# Tuning an antibody against a Pseudomonas DUF4440 protein

The target was a DUF4440 domain-containing protein from Pseudomonas.

Target sequence: MELSDHLLMLERQLQQAEVRADRQLLDALLADDFLEFGASGGRWNKAQVLQSLPQQDFIERSISEFSLQPLAADLAQVTYLCHNAAAGGRAAGSAWRSSLWRCREGRWQMLFHQGTPRPGA

Starting antibody Fv, with heavy (HC) and light (LC) chains each numbered sequentially: VH: QVQLVQSGAEVKKPGSSVKVSCKASGYTFSAYQISWVRQAPGQGLEYLGYIIPGLGAINYNEKFKGRVTITADKSTSTAYMELSSLRSEDTAVYYCARSNPPSSSSDAFGVWGQGTMVTVSS VL: DVVMTQSPLSLPVTLGQPASISCRSSQSLLLDNGKASLNWFQQRPGQSPRRLIYKGSNRDSGVPDRFSGSGSGTDFTLKISRVEAEDVGVYYCMQRLQLPFTFGQGTKLEIK

The predicted pose of the binder on its target:
């Protein structure tokens, strides 16, 4: 499996309800030094994400315009457009996303994630 | 209490396929990496690939590209390795092994199944 | 692929004497945290491999303290301070730094 396909699959897994609700799967996907600047302006580390994410309302998401930039043998940047479905009175929306992924001992984990919301449709 | 129990020995003809199972117990199956390793008689150990069941994240050793398929069934906590187009050189004991999640305490291959002998003969 | 080379491949030892097994990798196994991505396994006759040492020098739970791992970078050593009859078997080093994971050829330890 090419690296681009692999990281796209992992990004999609982080968008799945069952993964987002499972602390152990999140632990496997996130580096211990993970940092996120969320689309809502929040700043979260790994412990905060593991605690908060399972308690958040689920939003169906999809990915388009996925792009991978290898930075080193063990480090890659991905960028994409994330689409949020309308749900629970919330309008559909989108955000530009970027992530850094780091490979340690044959396993890729997300090191950094940032969302930049786009103005409404 | 962590255990990996594999399916029984198999005798196969060249050109056929074999599917070995590895049933896990005593831990959260979906979050841990299960790796497959084989050992030909009198030989050393050779890595085949891994799966992280809850993520569907899979790696194959390029040497076996196209012949190895690794899957998992979360409902039965069972991982599978299928090797196709069998040759006599594929005669080996096949092992599954669990790795801890990647973290500051992570380690590899700490728990092994008992092994499954696969004999390929005409 | 990272090549792992063990020496000796055969190691006859007198009971109670020390034993030393060498493992060399074709590239550095050093991790960011100063540990090495190197494990040692023991395989007794007719059994599955058993992990002895992980990350170069950490002894696994239940492994007697006569076993120790050392080394860094590309050169690693497994030592047994006093060989016992139960130590008969084949010892393997393995790197997990990068895929595919690779093993040394094995060192067969026997009692003279």
């Amino acid at each position: 499996m090419e690296l681009s396909d692999h990281l796209l699959m992992l990004e999609r897994q982080l968008q799945q309800a069952e993964v987002r609700a499972d602390r152990q799967l999140l632990d496997a996907l996130l580096a211990d030094d993970f940092l996120e600047f969320g689309a809502s302006g929040g700043r979260w580390n790994k412990a905060q994400v593991l605690q908060s994410l399972p308690q958040q309302d689920f939003i169906e998401r999809s990915i388009s315009e996925f792009s991978l930039q290898p930075l080193a043998a063990d480090l890659a940047q991905v960028t994409y457009l994330c689409h949020n479905a309308a749900a629970g009175g919330r309008a559909a929306g989108s955000a530009w996303r970027s992530s850094l992924w780091r490979c340690r001992e044959g396993r890729w984990q997300m090191l950094f994630h940032q969302g930049t919301p786009r103005p409404g449709a | 209490q962590v255990q990996l129990v594999q399916s029984g020995a198999e005798v196969k003809k060249p050109g056929s396929s074999v599917k070995v199972s590895c049933k896990a117990s005593g831990y959260t199956f979906s979050a841990y990496q299960i790796s497959w390793v084989r050992q030909a008689p009198g030989q050393g150990l050779e890595y085949l690939g891994y799966i992280i069941p809850g993520l569907g994240a899979i790696n194959y050793n390029e040497k076996f590209k196209g012949r190895v398929t690794i899957t998992a069934d979360k409902s039965t906590s069972t991982a599978y390795m299928e090797l196709s187009s069998l040759r006599s050189e594929d005669t080996a004991v096949y092992y599954c092994a669990r790795s801890n999640p990647p973290s500051s305490s992570s380690d590899a291959f700490g728990v092994w199944g008992q092994g499954t002998m696969v004999t390929v003969s005409s | 692929d990272v090549v792992m080379t063990q020496s000796p491949l055969s190691l006859p030892v007198t009971l109670g004497q020390p034993a030393s097994i060498s493992c060399r990798s074709s590239q550095s196994l050093l991790l960011d945290n100063g540990k090495a991505s190197l494990n040692w396994f023991q395989q007794r006759p007719g059994q599955s491999p058993r992990r002895l040492i992980y990350k170069g020098s950490n002894r696994d739970s239940g492994v007697p303290d006569r076993f120790s791992g050392s080394g860094s970078g590309t050169d690693f050593t497994l030592k047994i301070s006093r060989v016992e009859a139960e130590d008969v078997g084949v010892y393997y080093c393995m790197q997990r730094l990068q895929l595919p994971f690779t093993f040394g050829q094995g060192t067969k330890l026997e009692i003279k």

Every structure and outcome here was computed, and none was confirmed by experiment.

## LC CDR3 and HC CDR2

Let's begin with LC Phe101Arg. In the starting design, this phenylalanine in CDR3 rested against Gly106, in a loop of the target.

The mutation was predicted to be very harmful, and the antibody could no longer be placed on the target with confidence. A glycine leaves the backbone exposed for a flat ring to lie against, and a flexible, charged arginine was probably a poor substitute.

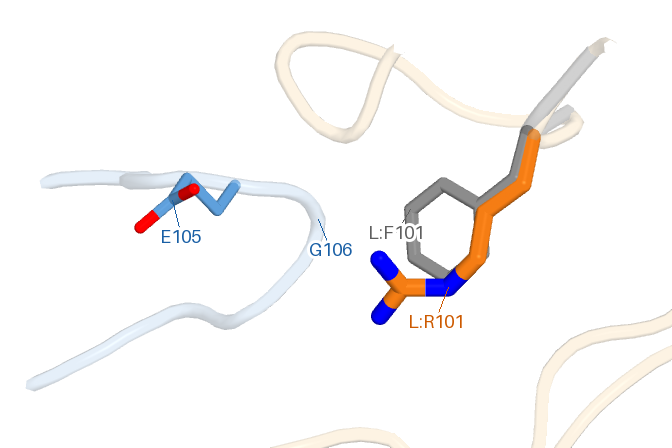
LC Phe101Arg laid onto the earlier pose, with the old side chain in gray, the new one in orange, and target Glu105 and Gly106 in blue. The close-ups each come from a single predicted structure, whose polar contacts are dashed; the text counts only contacts that most of the models share.

The next variant was HC Leu55Ile, in CDR2. The leucine nestled against Leu25 and Leu29 on a helical part of the target, while its backbone hydrogen-bonded to target Gln13.

This was predicted to be strongly harmful, leaving no reliable binding arrangement. Isoleucine is just as greasy as leucine but branches closer to the backbone, so the likely problem was shape.

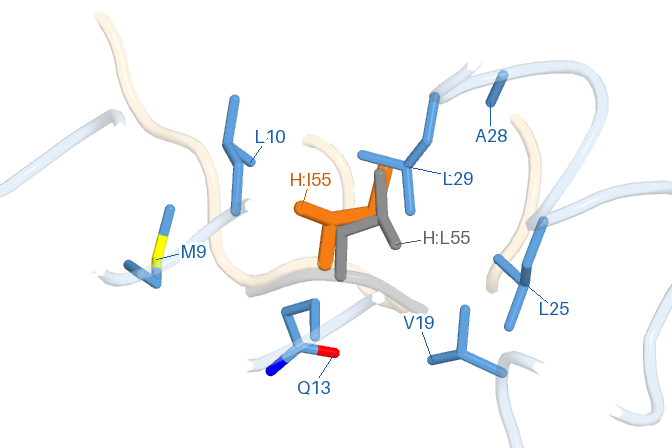
HC Leu55Ile among target residues including Gln13, Val19, Leu25 and Leu29.

HC Ile52Leu/Leu55Phe changed the same leucine, with its contacts to target Gln13, Leu25 and Leu29, along with an isoleucine that lay against target Arg107.

Together they were predicted to be severely harmful, and no trustworthy complex emerged. The ring may have been too bulky for the helical patch, or the new leucine may have fitted target Arg107 badly. We could not separate the two.

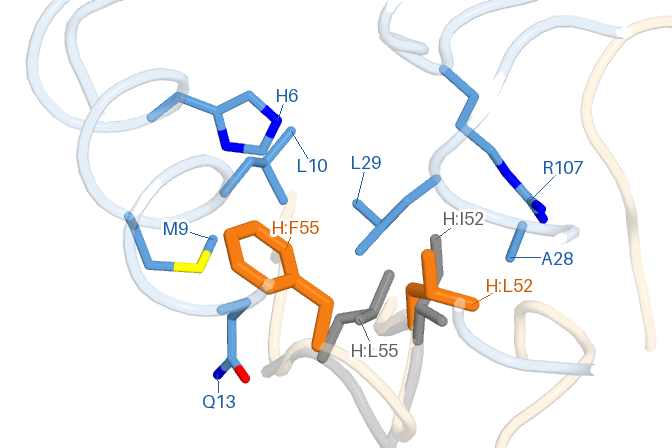
HC Ile52Leu/Leu55Phe laid onto the earlier pose, near target residues including Gln13, Leu29 and Arg107.

## The two CDR3 loops

In HC Pro101Asp/LC Arg96Lys, each chain took one mutation. The proline had only grazed target Arg107, whereas the arginine lay along target Glu105 and formed a salt bridge with it.

The pair was predicted to be very harmful, so the starting design remained the running best. With the pose uncertain, there were no new contacts to read. Removing a proline can loosen a loop, and lysine keeps arginine's charge without its broad, flat tip, so either might have mattered.

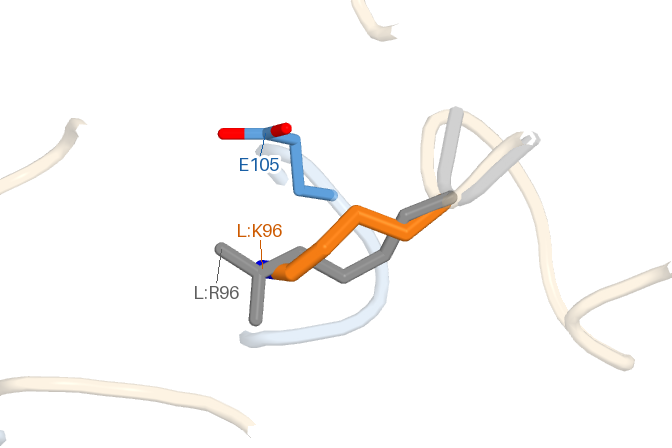
LC Arg96Lys beside target Glu105, with the variant laid onto the earlier pose.

Then came HC Asp107Asn/LC Leu97Phe. The aspartate had no consistent contact with the target, and the leucine just brushed target Glu105 and Gly106.

This variant was predicted to be helpful, and both mutations were carried forward in the new running best. HC Asn107 still made no lasting contact, while LC Phe97 formed a backbone-to-backbone hydrogen bond with target Glu105. The ring might have helped position its loop, or removing the HC charge might have helped indirectly, but neither mutation could be credited alone.

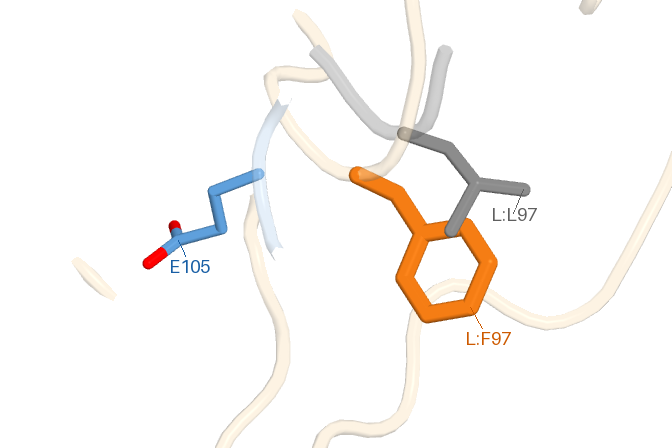
LC Leu97Phe next to target Glu105.

## LC CDR3, LC CDR1 and HC CDR2

On that background, LC Phe101Met replaced a ring that now lay against both Glu105 and Gly106 of the target.

Methionine was predicted to be highly harmful, with no dependable placement of the antibody. Since this side chain was still hydrophobic, greasiness alone seemed insufficient. The position probably needed the flatness and rigidity of a ring.

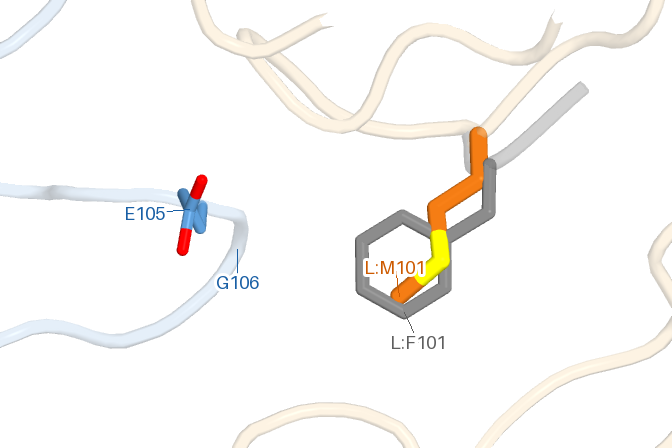
LC Phe101Met alongside target Glu105 and Gly106.

What about LC Asp32Lys? In the running best, this CDR1 aspartate made a salt bridge with Arg104, on a strand of the target.

Reversing the charge was predicted to be very harmful, and the modelled complex became unreliable. The natural inference was electrostatic: an attraction had been removed and a positive charge placed beside another.

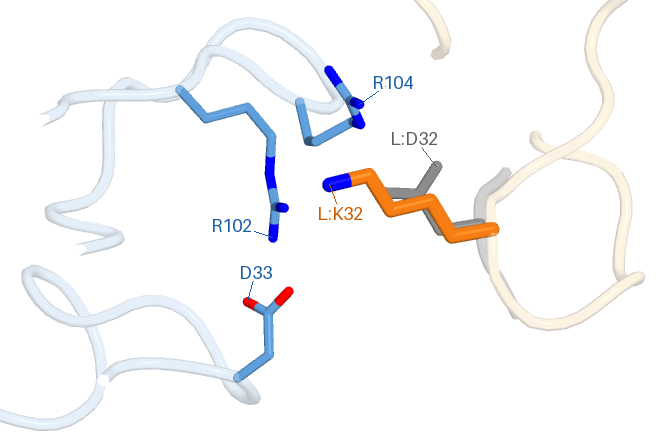
LC Asp32Lys laid onto the earlier pose, with target Asp33, Arg102 and Arg104.

HC Gly56Val/LC Arg96Asn came next. The glycine sat at the fringe of target Met9, and the arginine by now made only glancing contact with target Glu105 and Gly106.

The combination was predicted to be severely harmful and gave no credible pose. Those faint contacts did not explain so large an effect. Perhaps the HC loop needed glycine's freedom to turn, or the arginine's charge still counted near target Glu105.

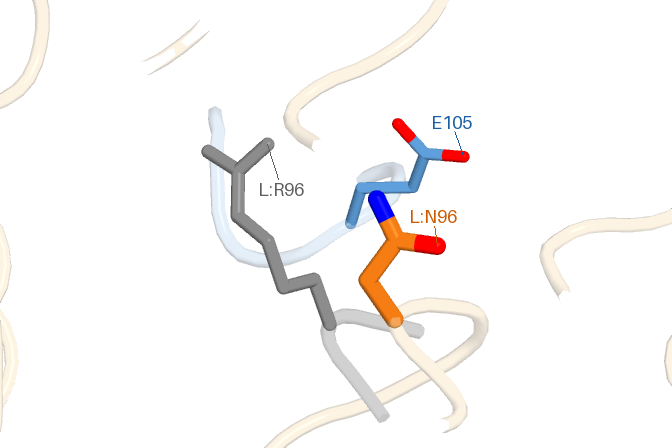
LC Arg96Asn near target Glu105.

LC Asp32Gln returned to the aspartate that paired with target Arg104, this time with a neutral, polar replacement.

It was predicted to be strongly harmful, and again the antibody's position was unresolved. Glutamine brings no charge repulsion, so the simplest reading of both substitutions was that the salt bridge itself mattered, although both were also longer than aspartate.

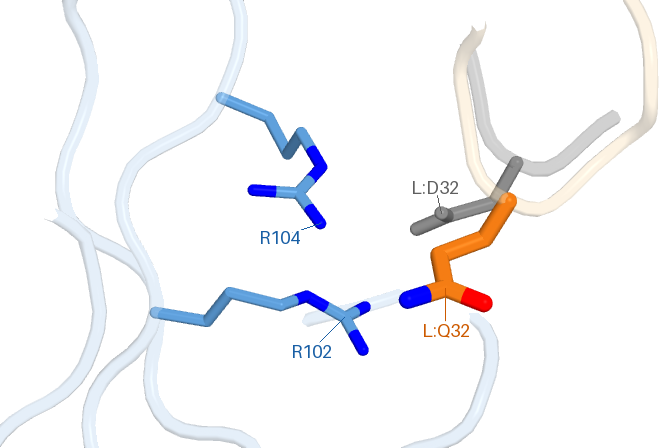
LC Asp32Gln with target Arg102 and Arg104.

## Around target Gly106

LC Phe101Tyr added a hydroxyl to the ring that rested on target Glu105 and Gly106.

The mutation was predicted to be helpful and joined the running best. The tyrosine made a hydrogen bond to the backbone of target Glu105. Unlike arginine or methionine, it kept the aromatic shape, and it probably gained by offering a partner to an exposed backbone group.

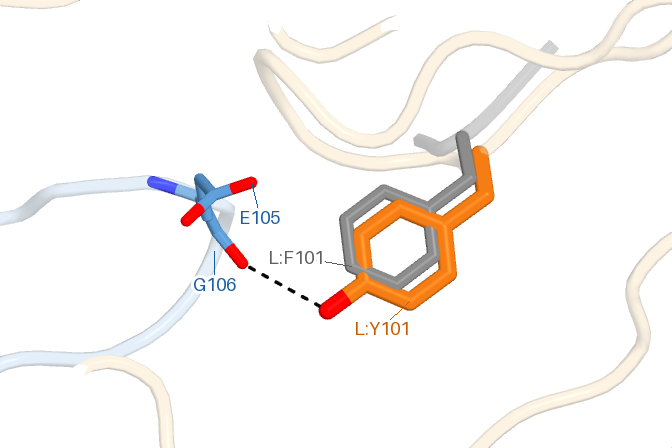
LC Phe101Tyr beside target Glu105 and Gly106.

HC Tyr50Trp exchanged one aromatic residue for another. This tyrosine had been hydrogen-bonded to the backbone of target Gly106.

Tryptophan was predicted to be harmful, though less so than the earlier setbacks. It made only marginal contact with target Gly106 and Arg107, and the hydrogen bond was gone. The larger ring probably fitted less well and supplied nothing in exchange for that bond.

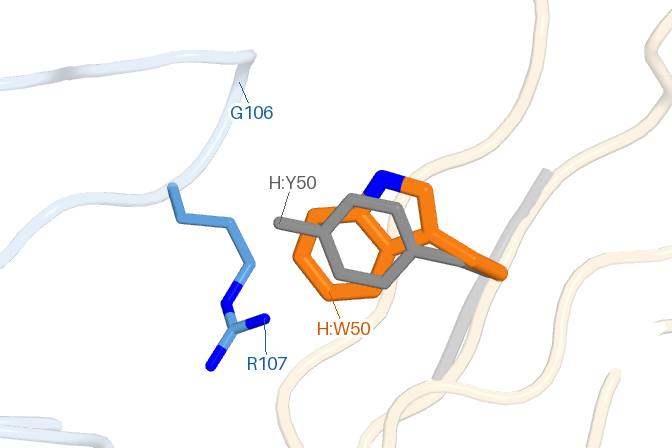
HC Tyr50Trp near target Gly106 and Arg107.

In HC Ile52Asp/LC Leu99Gln, the residues replaced were the isoleucine leaning on target Arg107 and a leucine covering target Gly106.

This variant was predicted to be very harmful, with no convincing complex to inspect. You might have expected aspartate to pair with the arginine, but arginine also offers a hydrocarbon stem for nonpolar contact. Making both binder residues polar plausibly removed useful packing at one or both sites.

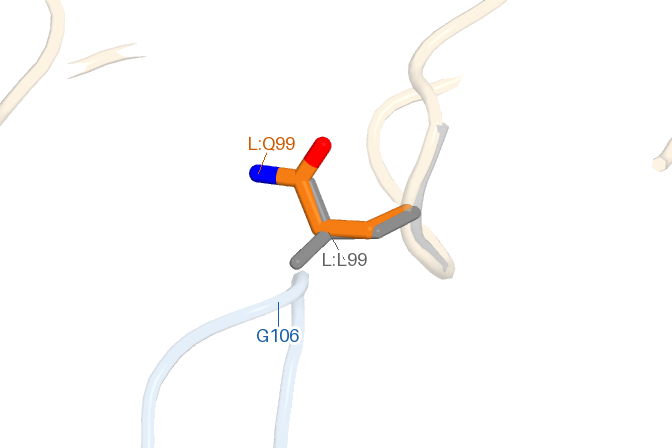
LC Leu99Gln by target Gly106, with the variant laid onto the earlier pose.

## The target's helices and its Glu105 loop

HC Ala57Gly removed a single methyl group, one that skimmed target His6, Met9 and Leu10.

That was predicted to be strongly harmful. The glycine held no persistent contact, although HC Leu55 gained packing against target Gln13. These small shifts hardly accounted for the outcome. A second glycine directly after HC Gly56 may have left CDR2 too flexible.

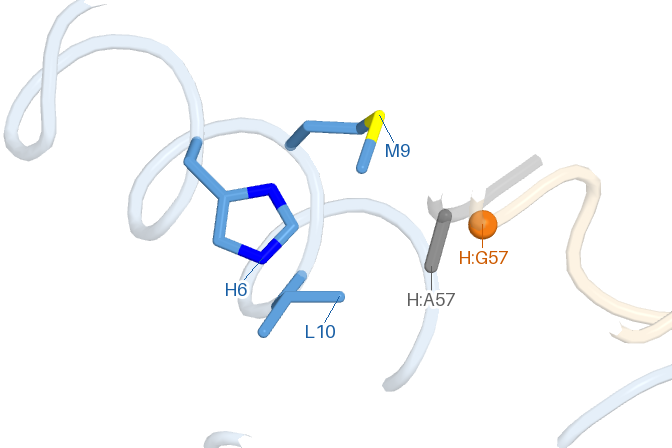
HC Ala57Gly facing target His6, Met9 and Leu10.

LC Phe97Leu/Tyr101Asn altered two residues that hydrogen-bonded to the backbone of target Glu105, the phenylalanine through its own backbone and the tyrosine through its side chain.

The double mutation was predicted to be highly harmful, and the binding geometry became uncertain. Asparagine was probably too short to stand in for tyrosine, in keeping with the other nonaromatic residues tried there, but the restored leucine may have shared the blame.

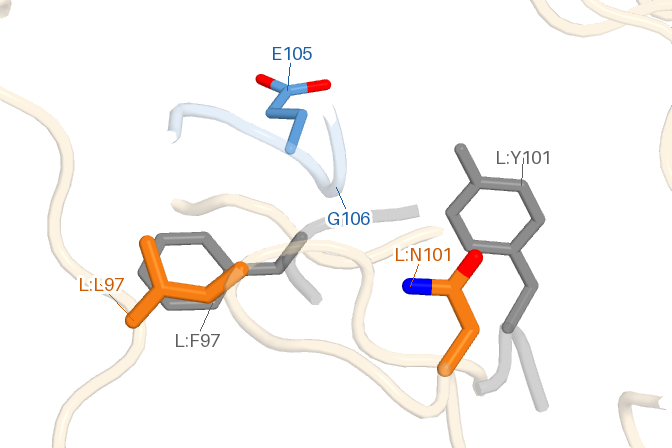
LC Phe97Leu/Tyr101Asn with target Glu105 and Gly106.

HC Ala31Ser/LC Phe97Leu combined the same reversion with a change in HC CDR1. The alanine had sat against target Gln24, and the phenylalanine had its backbone bond to target Glu105.

The result was predicted to be very harmful. The serine kept the contact with target Gln24 and added a hydrogen bond to target Asp22. HC Tyr32 and Leu55 gained packing against target Gln24 and Gln13, respectively, but HC Thr28 lost its hydrogen bond to target Gln24.

Notice that LC Leu97 kept the backbone bond, so that bond did not require phenylalanine. The cost may have come from rearranging HC CDR1 or from losing the LC ring; the contacts did not settle which.

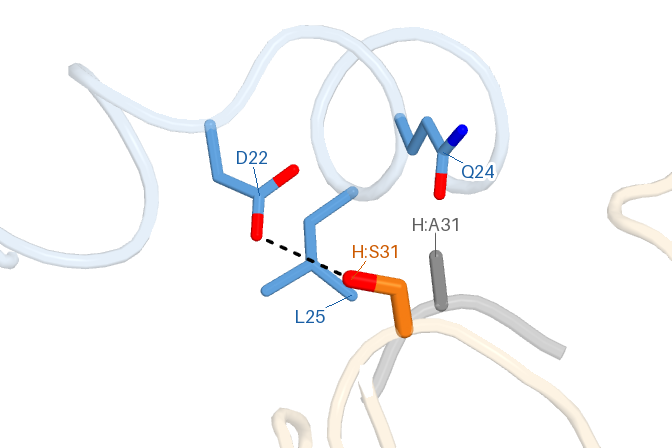
HC Ala31Ser near target Asp22, Gln24 and Leu25.

HC Ala57Glu put a longer, acidic side chain in place of the alanine that lightly touched target His6, Met9 and Leu10.

Glutamate was predicted to be helpful, and it was kept. It lay against target His6 and formed a salt bridge with target Arg107. Elsewhere, HC Leu55 picked up target Val19 and HC Pro101 met target Ala28, while HC Tyr50 lost its bond to the backbone of target Gly106. The new charge pair and extra packing seemed to outweigh that loss.

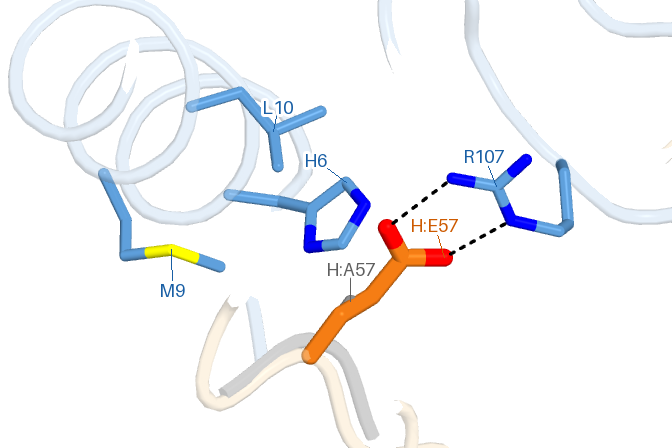
HC Ala57Glu with target His6, Met9, Leu10 and Arg107.

## The whole interface

That variant was the best overall. It carried HC Ala57Glu/Asp107Asn and LC Leu97Phe/Phe101Tyr, a set predicted to be very helpful relative to the start, and its interface was modelled with confidence.

Final sequence: VH: QVQLVQSGAEVKKPGSSVKVSCKASGYTFSAYQISWVRQAPGQGLEYLGYIIPGLGEINYNEKFKGRVTITADKSTSTAYMELSSLRSEDTAVYYCARSNPPSSSSNAFGVWGQGTMVTVSS VL: DVVMTQSPLSLPVTLGQPASISCRSSQSLLLDNGKASLNWFQQRPGQSPRRLIYKGSNRDSGVPDRFSGSGSGTDFTLKISRVEAEDVGVYYCMQRFQLPYTFGQGTKLEIK

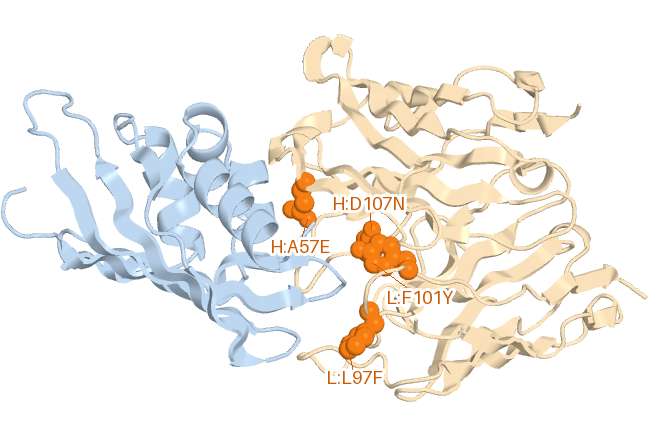
The whole final complex, with the target in pale blue, the binder in pale orange, and side chains that differ from the start as orange spheres.

So what did this target want from a binder? Along its stretch from Arg104 to Arg107, the predictions favored an acid for each arginine: LC Asp32 for target Arg104, and HC Glu57 for target Arg107, which also rested against the nonpolar HC Ile52 and Pro102. Between the arginines, they favored an aromatic ring at LC 101, preferably a tyrosine bonding to the backbone of target Glu105. That glutamate was also held by LC Leu31, LC Ser37 and the backbone of LC Phe97, while LC Leu99 covered target Gly106.

On the helices, the predictions favored leucine at HC 55, against target Val19, Leu25 and Leu29, with its backbone bonded to target Gln13. Small residues completed the modelled interface: HC Thr28 and Ala31 at target Gln24, HC Pro101 at target Ala28, and HC Ser104 through a backbone hydrogen bond to target Asp32.

The predictions argued against losing the ring at LC 101 or the acid at LC 32, and against isoleucine at HC 55, tryptophan at HC 50 or glycine at HC 57. Changes at HC 31, 52, 56 and 101 and at LC 96 and 99, like the return to leucine at LC 97, were tried only in pairs, so those warnings were less specific. Overall, the predictions favored preserving the shapes that already fitted, while adding polar groups within reach of an exposed backbone or an opposite charge.